# A nanobody against a clostridial DUF3221 protein

A tryptophan, with its broad ring and single hydrogen-bond donor, is the most distinctive residue of this site on a DUF3221 domain-containing protein from Clostridia. It shares the site with several other aromatic residues, an aspartate and a pair of glycines, all in loops. The binder is a nanobody of 114 residues. Every structure and every change in binding described here comes from computation, not experiment.

Target sequence: MKKRFSIMLYLLLTVTLMACNASASENSSPNDAPGIIGYVMEKEDDRILVIDPEAQDFSETGGVSEYYNAIWFNNAPKDIGIGEKVKVWYDYTRDSYPAQSEVMYIEVIPSQKPEGVNLTEGEALYKALTSQLLNTDSIIVVKTIEYKKETDKWDIKLKEIWSDILHDVEVDDR

Starting nanobody: DVQLQESGGGLVQAGGSLRLSCAASGSLSGFVLVGWWRQAPGKEREFVARIFFNGKTTLADSVKGRFTISIDSAENTLALQMNRLKPEDTAVYYCFAFNGRNYWGQGTQVTVSS

In silico complex, binder last:
């Protein structure tokens, strides 16, 4: 009798595992502040590079004057792409730059889309980051993303970190 | 889990030389910068020298021309060559690494006698 209940419990456990997978994101810690908020700047297989565009100043304690939190995340959902702004929750980082971690929970921050605009902010950023006019091997961070109604174009300002080099990329709203 | 350990400190006569070394448990090339700071008794900790991830070096004005900073990538060690030492160089010297967090060694005493 106990072994029959164990087998039935095992089958119910497999169903509950499917249900737990469906609800696992609700049991993550979304009530806590995310570990990083930033743009997906690169993607490699199942990894995404998230860079917080807000600089931190560590110059008084020996660091750089403009530090950008940058983390490679494993286990990212496949539908999250370059140019999207995300909140990521994680338990740990491995010491490197960029840091390395795994997604515990991830949320896409929706872009506002002005009336009459064809691209989202994320789509415009994607085009800027993949543009042939952007030719650098440096780690880059977003400074501004602006739609210009006068030209029907997006003006995207990118910075090579720890340098004064700026890239101004225009993207057609197509 | 990065640990930094200094060696090479000691007592030296003015005009002499010392070479400090810092071993790291993680790759030094994975940091934004690595370097050396020092603290004399009763003073605040002050910058000495650093190397950025792109190989650029910066030295404090008080040590330019006398001190040299380098990384041995094969040995994963950071070095500070200190020449023409002065009594004013007497301090505890700290290995430092930065990658959004500060990592400090325990320090090594350098004493320069006149």
């Amino acid at each position: 009798m106990k072994k029959r209940f164990s087998i039935m419990l095992y089958l119910l456990l497999t169903v509950t595992l499917m249900a737990c997978n469906a609800s696992a994101s609700e049991n993550s810690s979304p009530n806590d502040a995310p570990g990083i908020i930033g743009y997906v700047m690169e993607k490699e297989d199942d990894r995404i590079l998230v860079i917080d565009p807000e600089a931190q100043d560590f110059s008084e304690t020996g660091g750089v004057s403009e530090y950008y939190n940058a983390i490679w995340f494993n286990n990212a959902p496949k539908d999250i792409g370059i140019g999207e702004k995300v909140k990521v929750w994680y338990d740990y980082t491995r010491d490197s730059y960029p840091a390395q971690s795994e997604v515990m929970y991830i949320e896409v921050i929706p872009s506002q889309k002005p009336e009459g605009v064809n691209l989202t902010e994320g789509e415009a950023l994607y085009k800027a980051l993949t543009s042939q006019l952007l030719n650098t091997d440096s780690i880059i961070v977003v400074k501004t993303i602006e739609y210009k109604k006068e030209t029907d174009k997006w003006d995207i300002k990118l910075k090579e970190i720890w340098s004064d080099i700026l890239h101004d990329v225009e993207v057609d709203d197509r | 889990d990065v640990q930094l350990q200094e060696s090479g400190g000691g007592l030296v006569q003015a005009g002499g030389s010392l070479r400090l070394s810092c071993a790291a448990s993680g790759s030094l090339s994975g940091f934004v910068l690595v370097g050396w700071w020092r603290q004399a008794p009763g003073k605040e900790r002050e910058f000495v020298a650093r190397i950025f991830f792109n190989g650029k070096t910066t030295l404090a004005d008080s040590v330019k021309g006398r001190f040299t900073i380098s990384i041995d990538s094969a040995e994963n060690t950071l070095a500070l060559q200190m020449n023409r030492l002065k009594p004013e160089d007497t301090a505890v010297y700290y290995c430092f690494a930065f990658n959004g967090r500060n990592y400090w060694g325990q320090g090594t005493q350098v004493t320069v006698s006149s």

Numbering runs sequentially along each chain and follows no antibody scheme. The site comprises the target's F58, T61, G62, G63, V64, Y67, D95, S96, Y97 and W162. Each candidate makes one swap in the reference, the best design so far, and is compared with it.

## 1. F98P

The binder's F98, in CDR3, packs against the target's F58, G63 and Y67. F98P is predicted to destabilize the complex, and the starting design remains the reference. No reliable pose emerges. Proline removes the aromatic ring and constrains the backbone, and either change could be responsible.

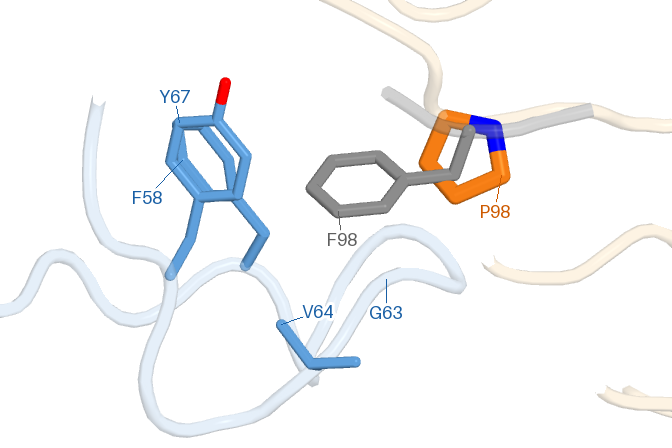
F98P is laid onto the earlier design's pose, with the old side chain gray, the new one orange and the target's F58, G63, V64 and Y67 blue. Only one of the repeated predictions is pictured each time, with dashes for its possible hydrogen bonds; the text counts only contacts that most of the models share.

## 2. F31L

The binder's F31, in CDR1, has no lasting contact with the target. With F31L in place, the binder is predicted to outperform the reference by a wide margin, and this candidate takes its place. L31 packs against the target's D95, while the binder's N99 stops packing on target Y97. The smaller side chain may help CDR1 settle, though the contacts alone hardly explain so large a gain.

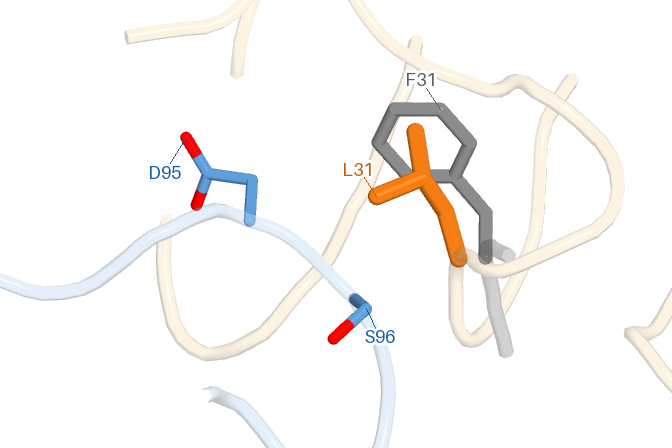
F31L is shown with the target's D95 and S96.

## 3. L33D

The binder's L33, in CDR1, rests on the target's G63. The L33D variant is expected to engage the target far less strongly than the reference and is dropped. It has no dependable pose. Glycine offers no side chain to pair with a charge, so an aspartate here would probably shed water with little in return.

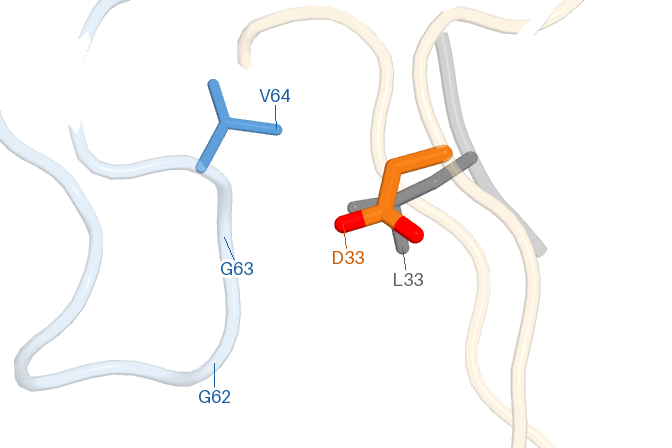
L33D is shown with the target's G62, G63 and V64.

## 4. R50L

The binder's R50, in CDR2, initially hydrogen-bonds to the backbone of the target's G62, but in the reference it only grazes G62 and G63. R50L seems to diminish predicted affinity sharply and is not kept. The nanobody adopts a different pose, with L50 against the target's V15, outside the site. Arginine may help orient the binder despite its light contact.

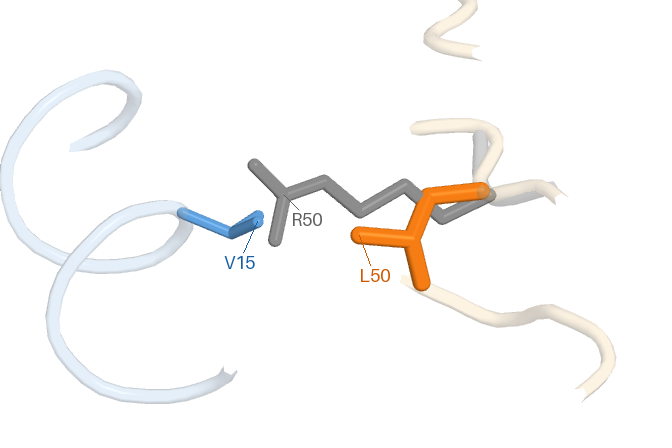
R50L is shown with the target's V15, the old binder laid onto the new pose.

## 5. F53Q

The binder's F53, in CDR2, packs against the target's W162. The prediction for F53Q is affinity-enhancing, and the candidate becomes the reference. Q53 hydrogen-bonds to the target's W162 and to the backbone of its Y97. An amide can both donate and accept hydrogen bonds, so it plausibly satisfies polar groups that a phenyl ring only covers.

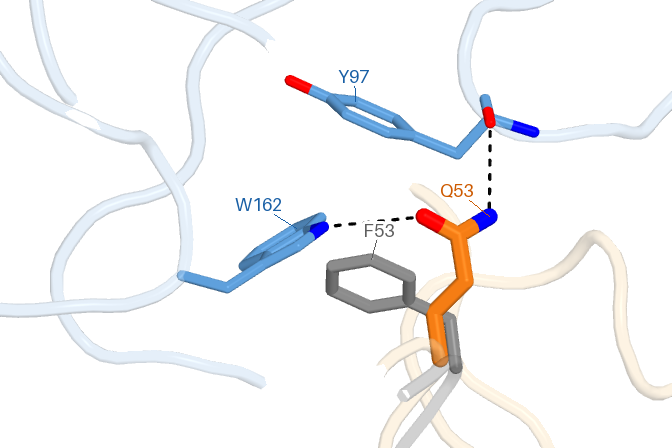
F53Q is shown with the target's Y97 and W162.

## 6. F98P

This swap recurs in a design carrying F31L/F53Q, where the binder's F98 touches the target's F58, G63, V64 and Y67. The calculation places F98P far below the reference, which stands. Again there is no reliable pose, suggesting that the gains in the other loops cannot offset a proline here.

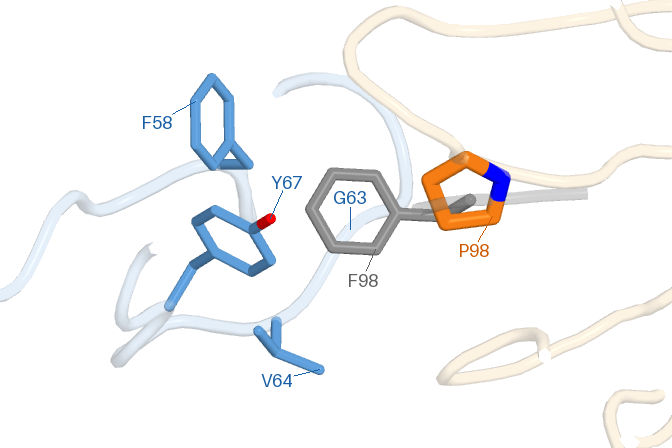
F98P is laid onto the earlier design's pose beside the target's F58, G63, V64 and Y67.

## 7. F52L

The binder's F52, in CDR2, packs against the target's V64. F52L is predicted to stabilize the complex and is carried forward. L52 only brushes V64, but the binder's Q53 and N54 now pack against target W162. Elsewhere, binder F98 leaves target V64, binder N102 loses its hydrogen bond to target T61, and binder D1 comes near the like charge of target D95. The benefit is probably indirect, with a smaller residue letting CDR2 close on the tryptophan.

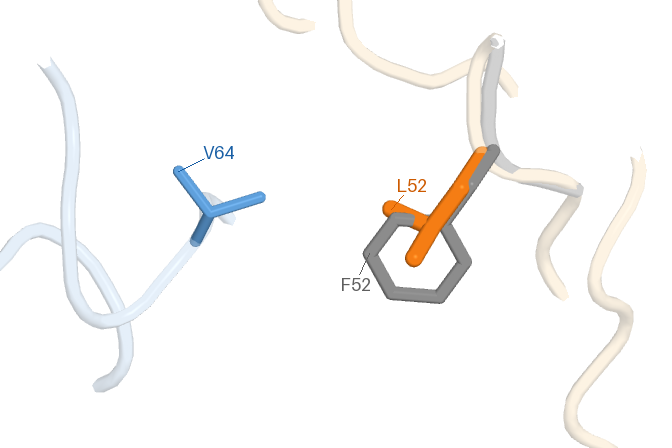
F52L is shown with the target's V64, the old binder laid onto the new pose.

## 8. F98Y

The binder's F98 lies against the target's F58, G63 and Y67. With F98Y in place, the binder is predicted to fall far short of the reference, and phenylalanine stays. No trustworthy pose is found, although tyrosine adds only a hydroxyl. Together with the proline results, this suggests a snug pocket that suits a nonpolar ring and has no room or partner for a polar tip.

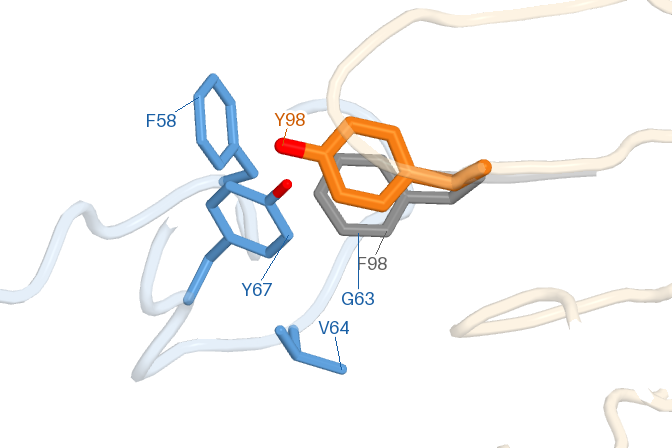
F98Y is laid onto the earlier design's pose beside the target's F58, G63, V64 and Y67.

## 9. Q53F

The binder's Q53 packs on the target's W162 and hydrogen-bonds to it and to the Y97 backbone. The Q53F variant is expected to engage the target less strongly than the reference, so glutamine is retained. F53 packs on target Y97 and W162 but cannot make those bonds, and the binder's N54 no longer packs on W162. The amide thus appears preferable to the ring whether the binder has phenylalanine or leucine at 52.

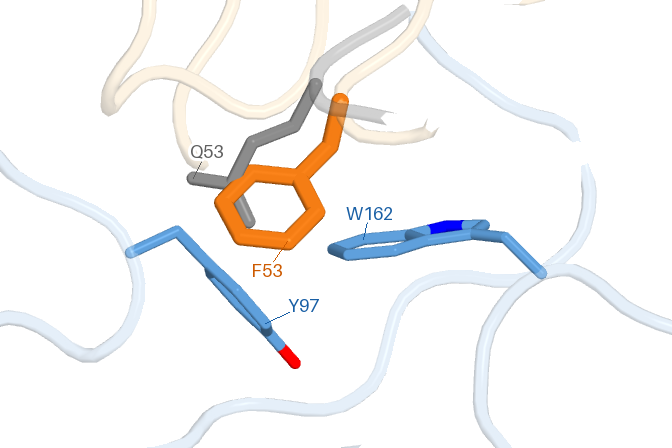
Q53F is shown with the target's Y97 and W162.

## 10. F96R

The binder's F96, at the base of CDR3, packs against the target's G62. F96R seems to reduce predicted affinity greatly and is discarded. The model finds no convincing pose. Glycine leaves its backbone open to a flat ring, and a flexible, charged arginine is probably a poor substitute.

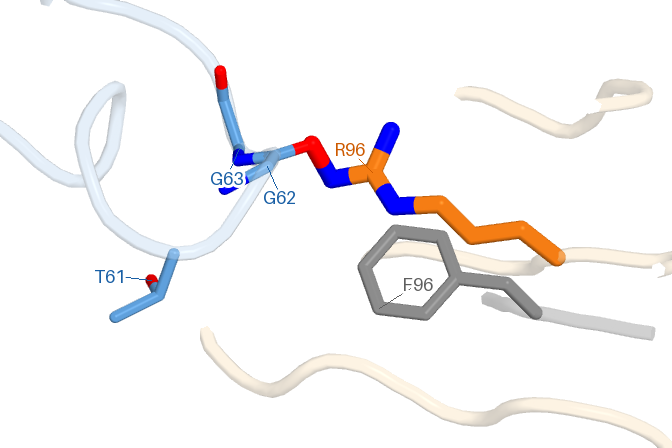
F96R is shown with the target's T61, G62 and G63.

## 11. L33Q

The binder's L33 sits against the target's G63. The prediction for L33Q is affinity-reducing, and the reference is unchanged. Q33 hydrogen-bonds to the backbone of target G62 and binder F98 regains target V64, but binder Q53 stops packing on target W162. The new bond apparently fails to repay the loss of nonpolar packing, although the neutral amide costs less than aspartate does.

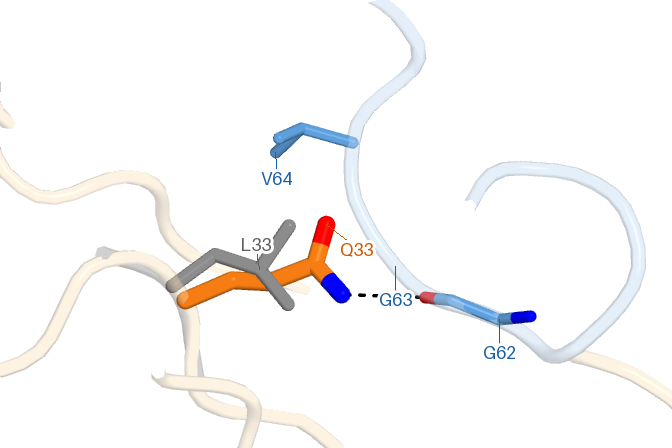
L33Q is shown with the target's G62, G63 and V64.

## 12. L28I

The binder's L28, in CDR1, makes no persistent contact with the target. The calculation places L28I about level with the reference, and the swap is not adopted. I28 also stays clear of the target. Binder L31 loses its packing on target D95 and binder Q53 its hydrogen bond to target W162, so neither contact seems decisive alone.

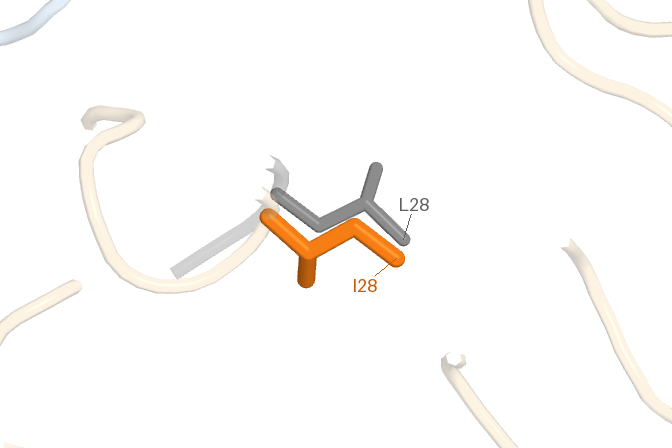
L28I is shown with no target residue close enough to be drawn.

## 13. G26L

The binder's G26, in CDR1, likewise lacks a stable contact with the target. G26L is predicted to leave the stability of the complex essentially unchanged, and glycine is kept. L26 packs on the target's D95, while the binder's L31 loses that contact. One leucine appears simply to stand in for the other.

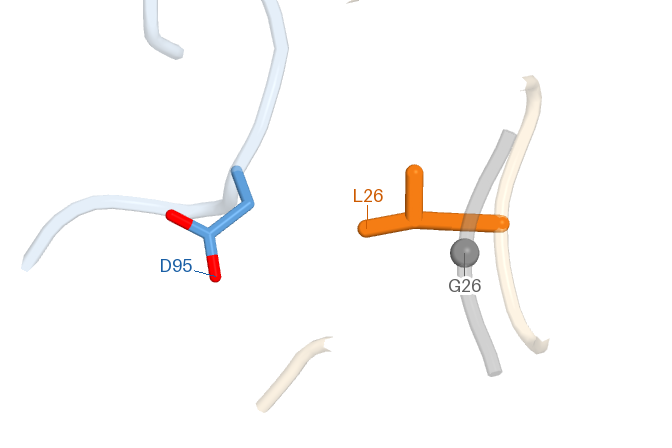
G26L is shown with the target's D95.

## 14. F96S

The binder's F96 covers the target's G62. With F96S in place, the binder is predicted to underperform the reference badly, and the swap is set aside. The serine has no lasting target contact. Binder R50 gains a hydrogen bond to the backbone of target G63, while binder N54 stops packing on target W162. Since both a small polar residue and a long charged one fare poorly, the position probably needs nonpolar bulk.

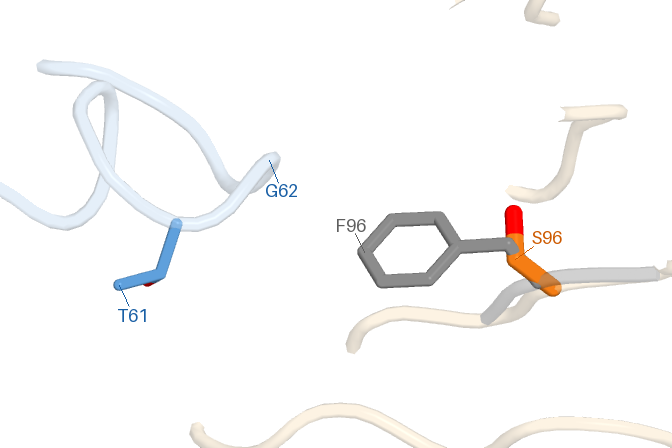
F96S is shown with the target's T61 and G62.

## 15. L33R

The binder's L33 meets the target at G63. The L33R variant is expected to engage the target much less strongly than the reference and is not kept. It yields no credible pose. Charges of both signs now fare very poorly here, which points to the cost of burying either against the glycine loop.

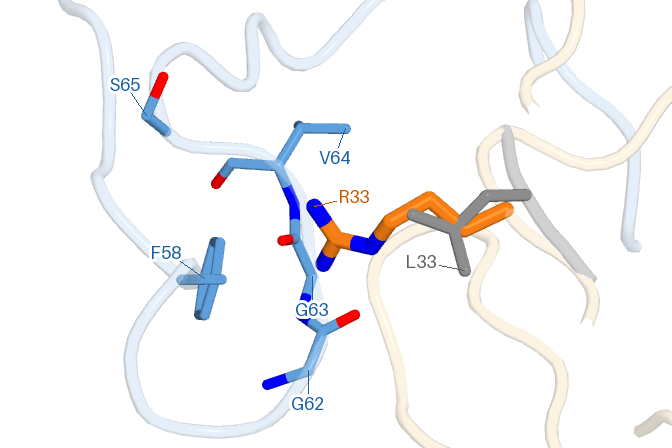
L33R is laid onto the earlier design's pose beside the target's F58, G62, G63, V64 and S65.

## 16. V32D

The binder's V32, in CDR1, nestles among the target's V64, Y67, Y97 and W162. V32D seems to diminish predicted affinity severely, so valine remains. No pose can be assigned with confidence. Aspartate is close to valine in size, making the likely problem a carboxylate enclosed by largely nonpolar side chains.

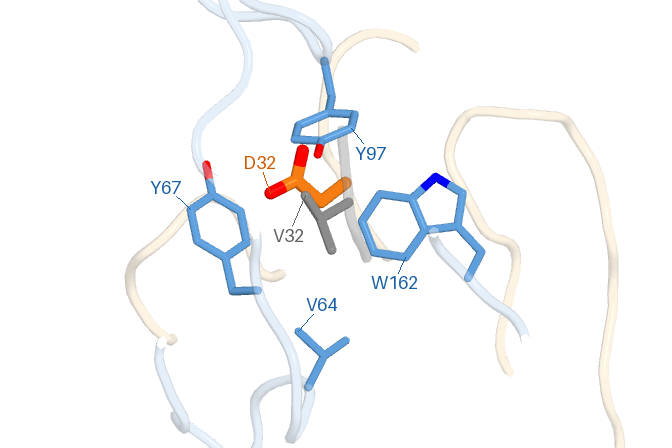
V32D is shown with the target's V64, Y67, Y97 and W162.

## 17. L33I

The binder's L33 packs on the target's G63. The prediction for L33I is roughly affinity-neutral, and the reference stands. I33 touches both G63 and V64 of the target. Binder L52 gains packing on target W162 and binder Q53 on target Y97, while binder V32 loses target Y67. Of the replacements tried here, only this one holds level, suggesting that aliphatic character matters more than exact branching.

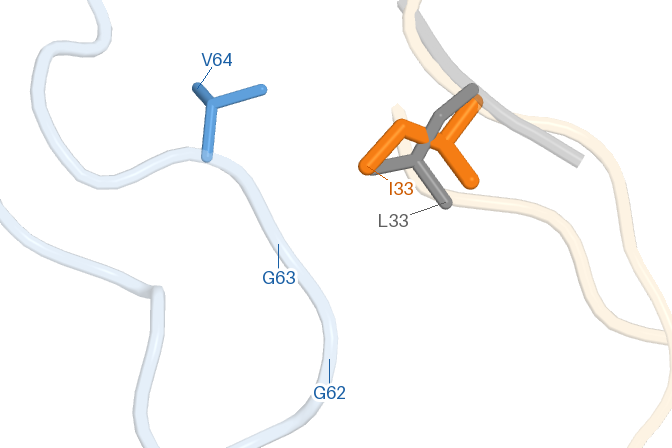
L33I is shown with the target's G62, G63 and V64.

## The resulting design

The best design is candidate 7, which carries F31L/F52L/F53Q. It is predicted to bind far better than the starting nanobody, and its interface is modelled with confidence.

Final nanobody: DVQLQESGGGLVQAGGSLRLSCAASGSLSGLVLVGWWRQAPGKEREFVARILQNGKTTLADSVKGRFTISIDSAENTLALQMNRLKPEDTAVYYCFAFNGRNYWGQGTQVTVSS

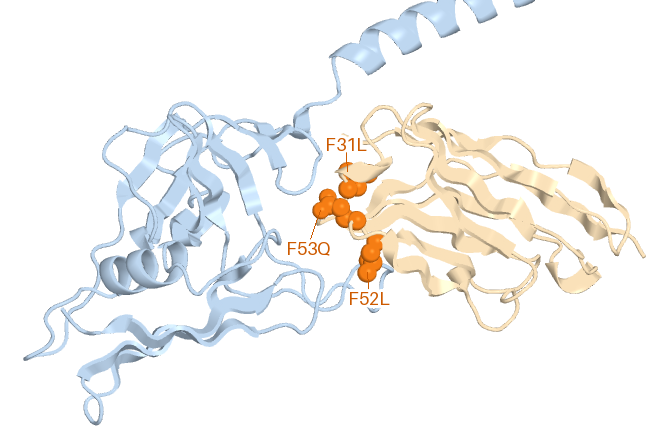
The whole final complex is shown with the target pale blue, the binder pale orange and the side chains that differ from the start as orange spheres.

## What the target wants

The predictions favor nonpolar cover for the target's stretch from F58 to Y67. The binder's F96 and W37 lie on target G62, and its F98 meets target F58, G63 and Y67. Phenylalanine is preferred to everything else tried at binder positions 96 and 98. Leucine or isoleucine suits binder position 33, over target G63, and valine suits position 32, among target V64, Y67, Y97 and W162.

Around the target's W162 and Y97, the predictions favor a side chain that can hydrogen-bond as well as pack, as the binder's Q53 does, supported by its N54. Leucine is preferred to phenylalanine at binder positions 31 and 52, perhaps because it lets the loops settle. In the model, the binder's G30 and N99 also hydrogen-bond to the backbone of target Y97 and S96, respectively, and its Y103 to target D95, though no swap tests these positions.

The changes to avoid, by these predictions, are aspartate at binder position 32, charged or polar residues at 33 and 96, proline or tyrosine at 98, and leucine in place of R50. The swaps tried at 26 and 28 make little computed difference.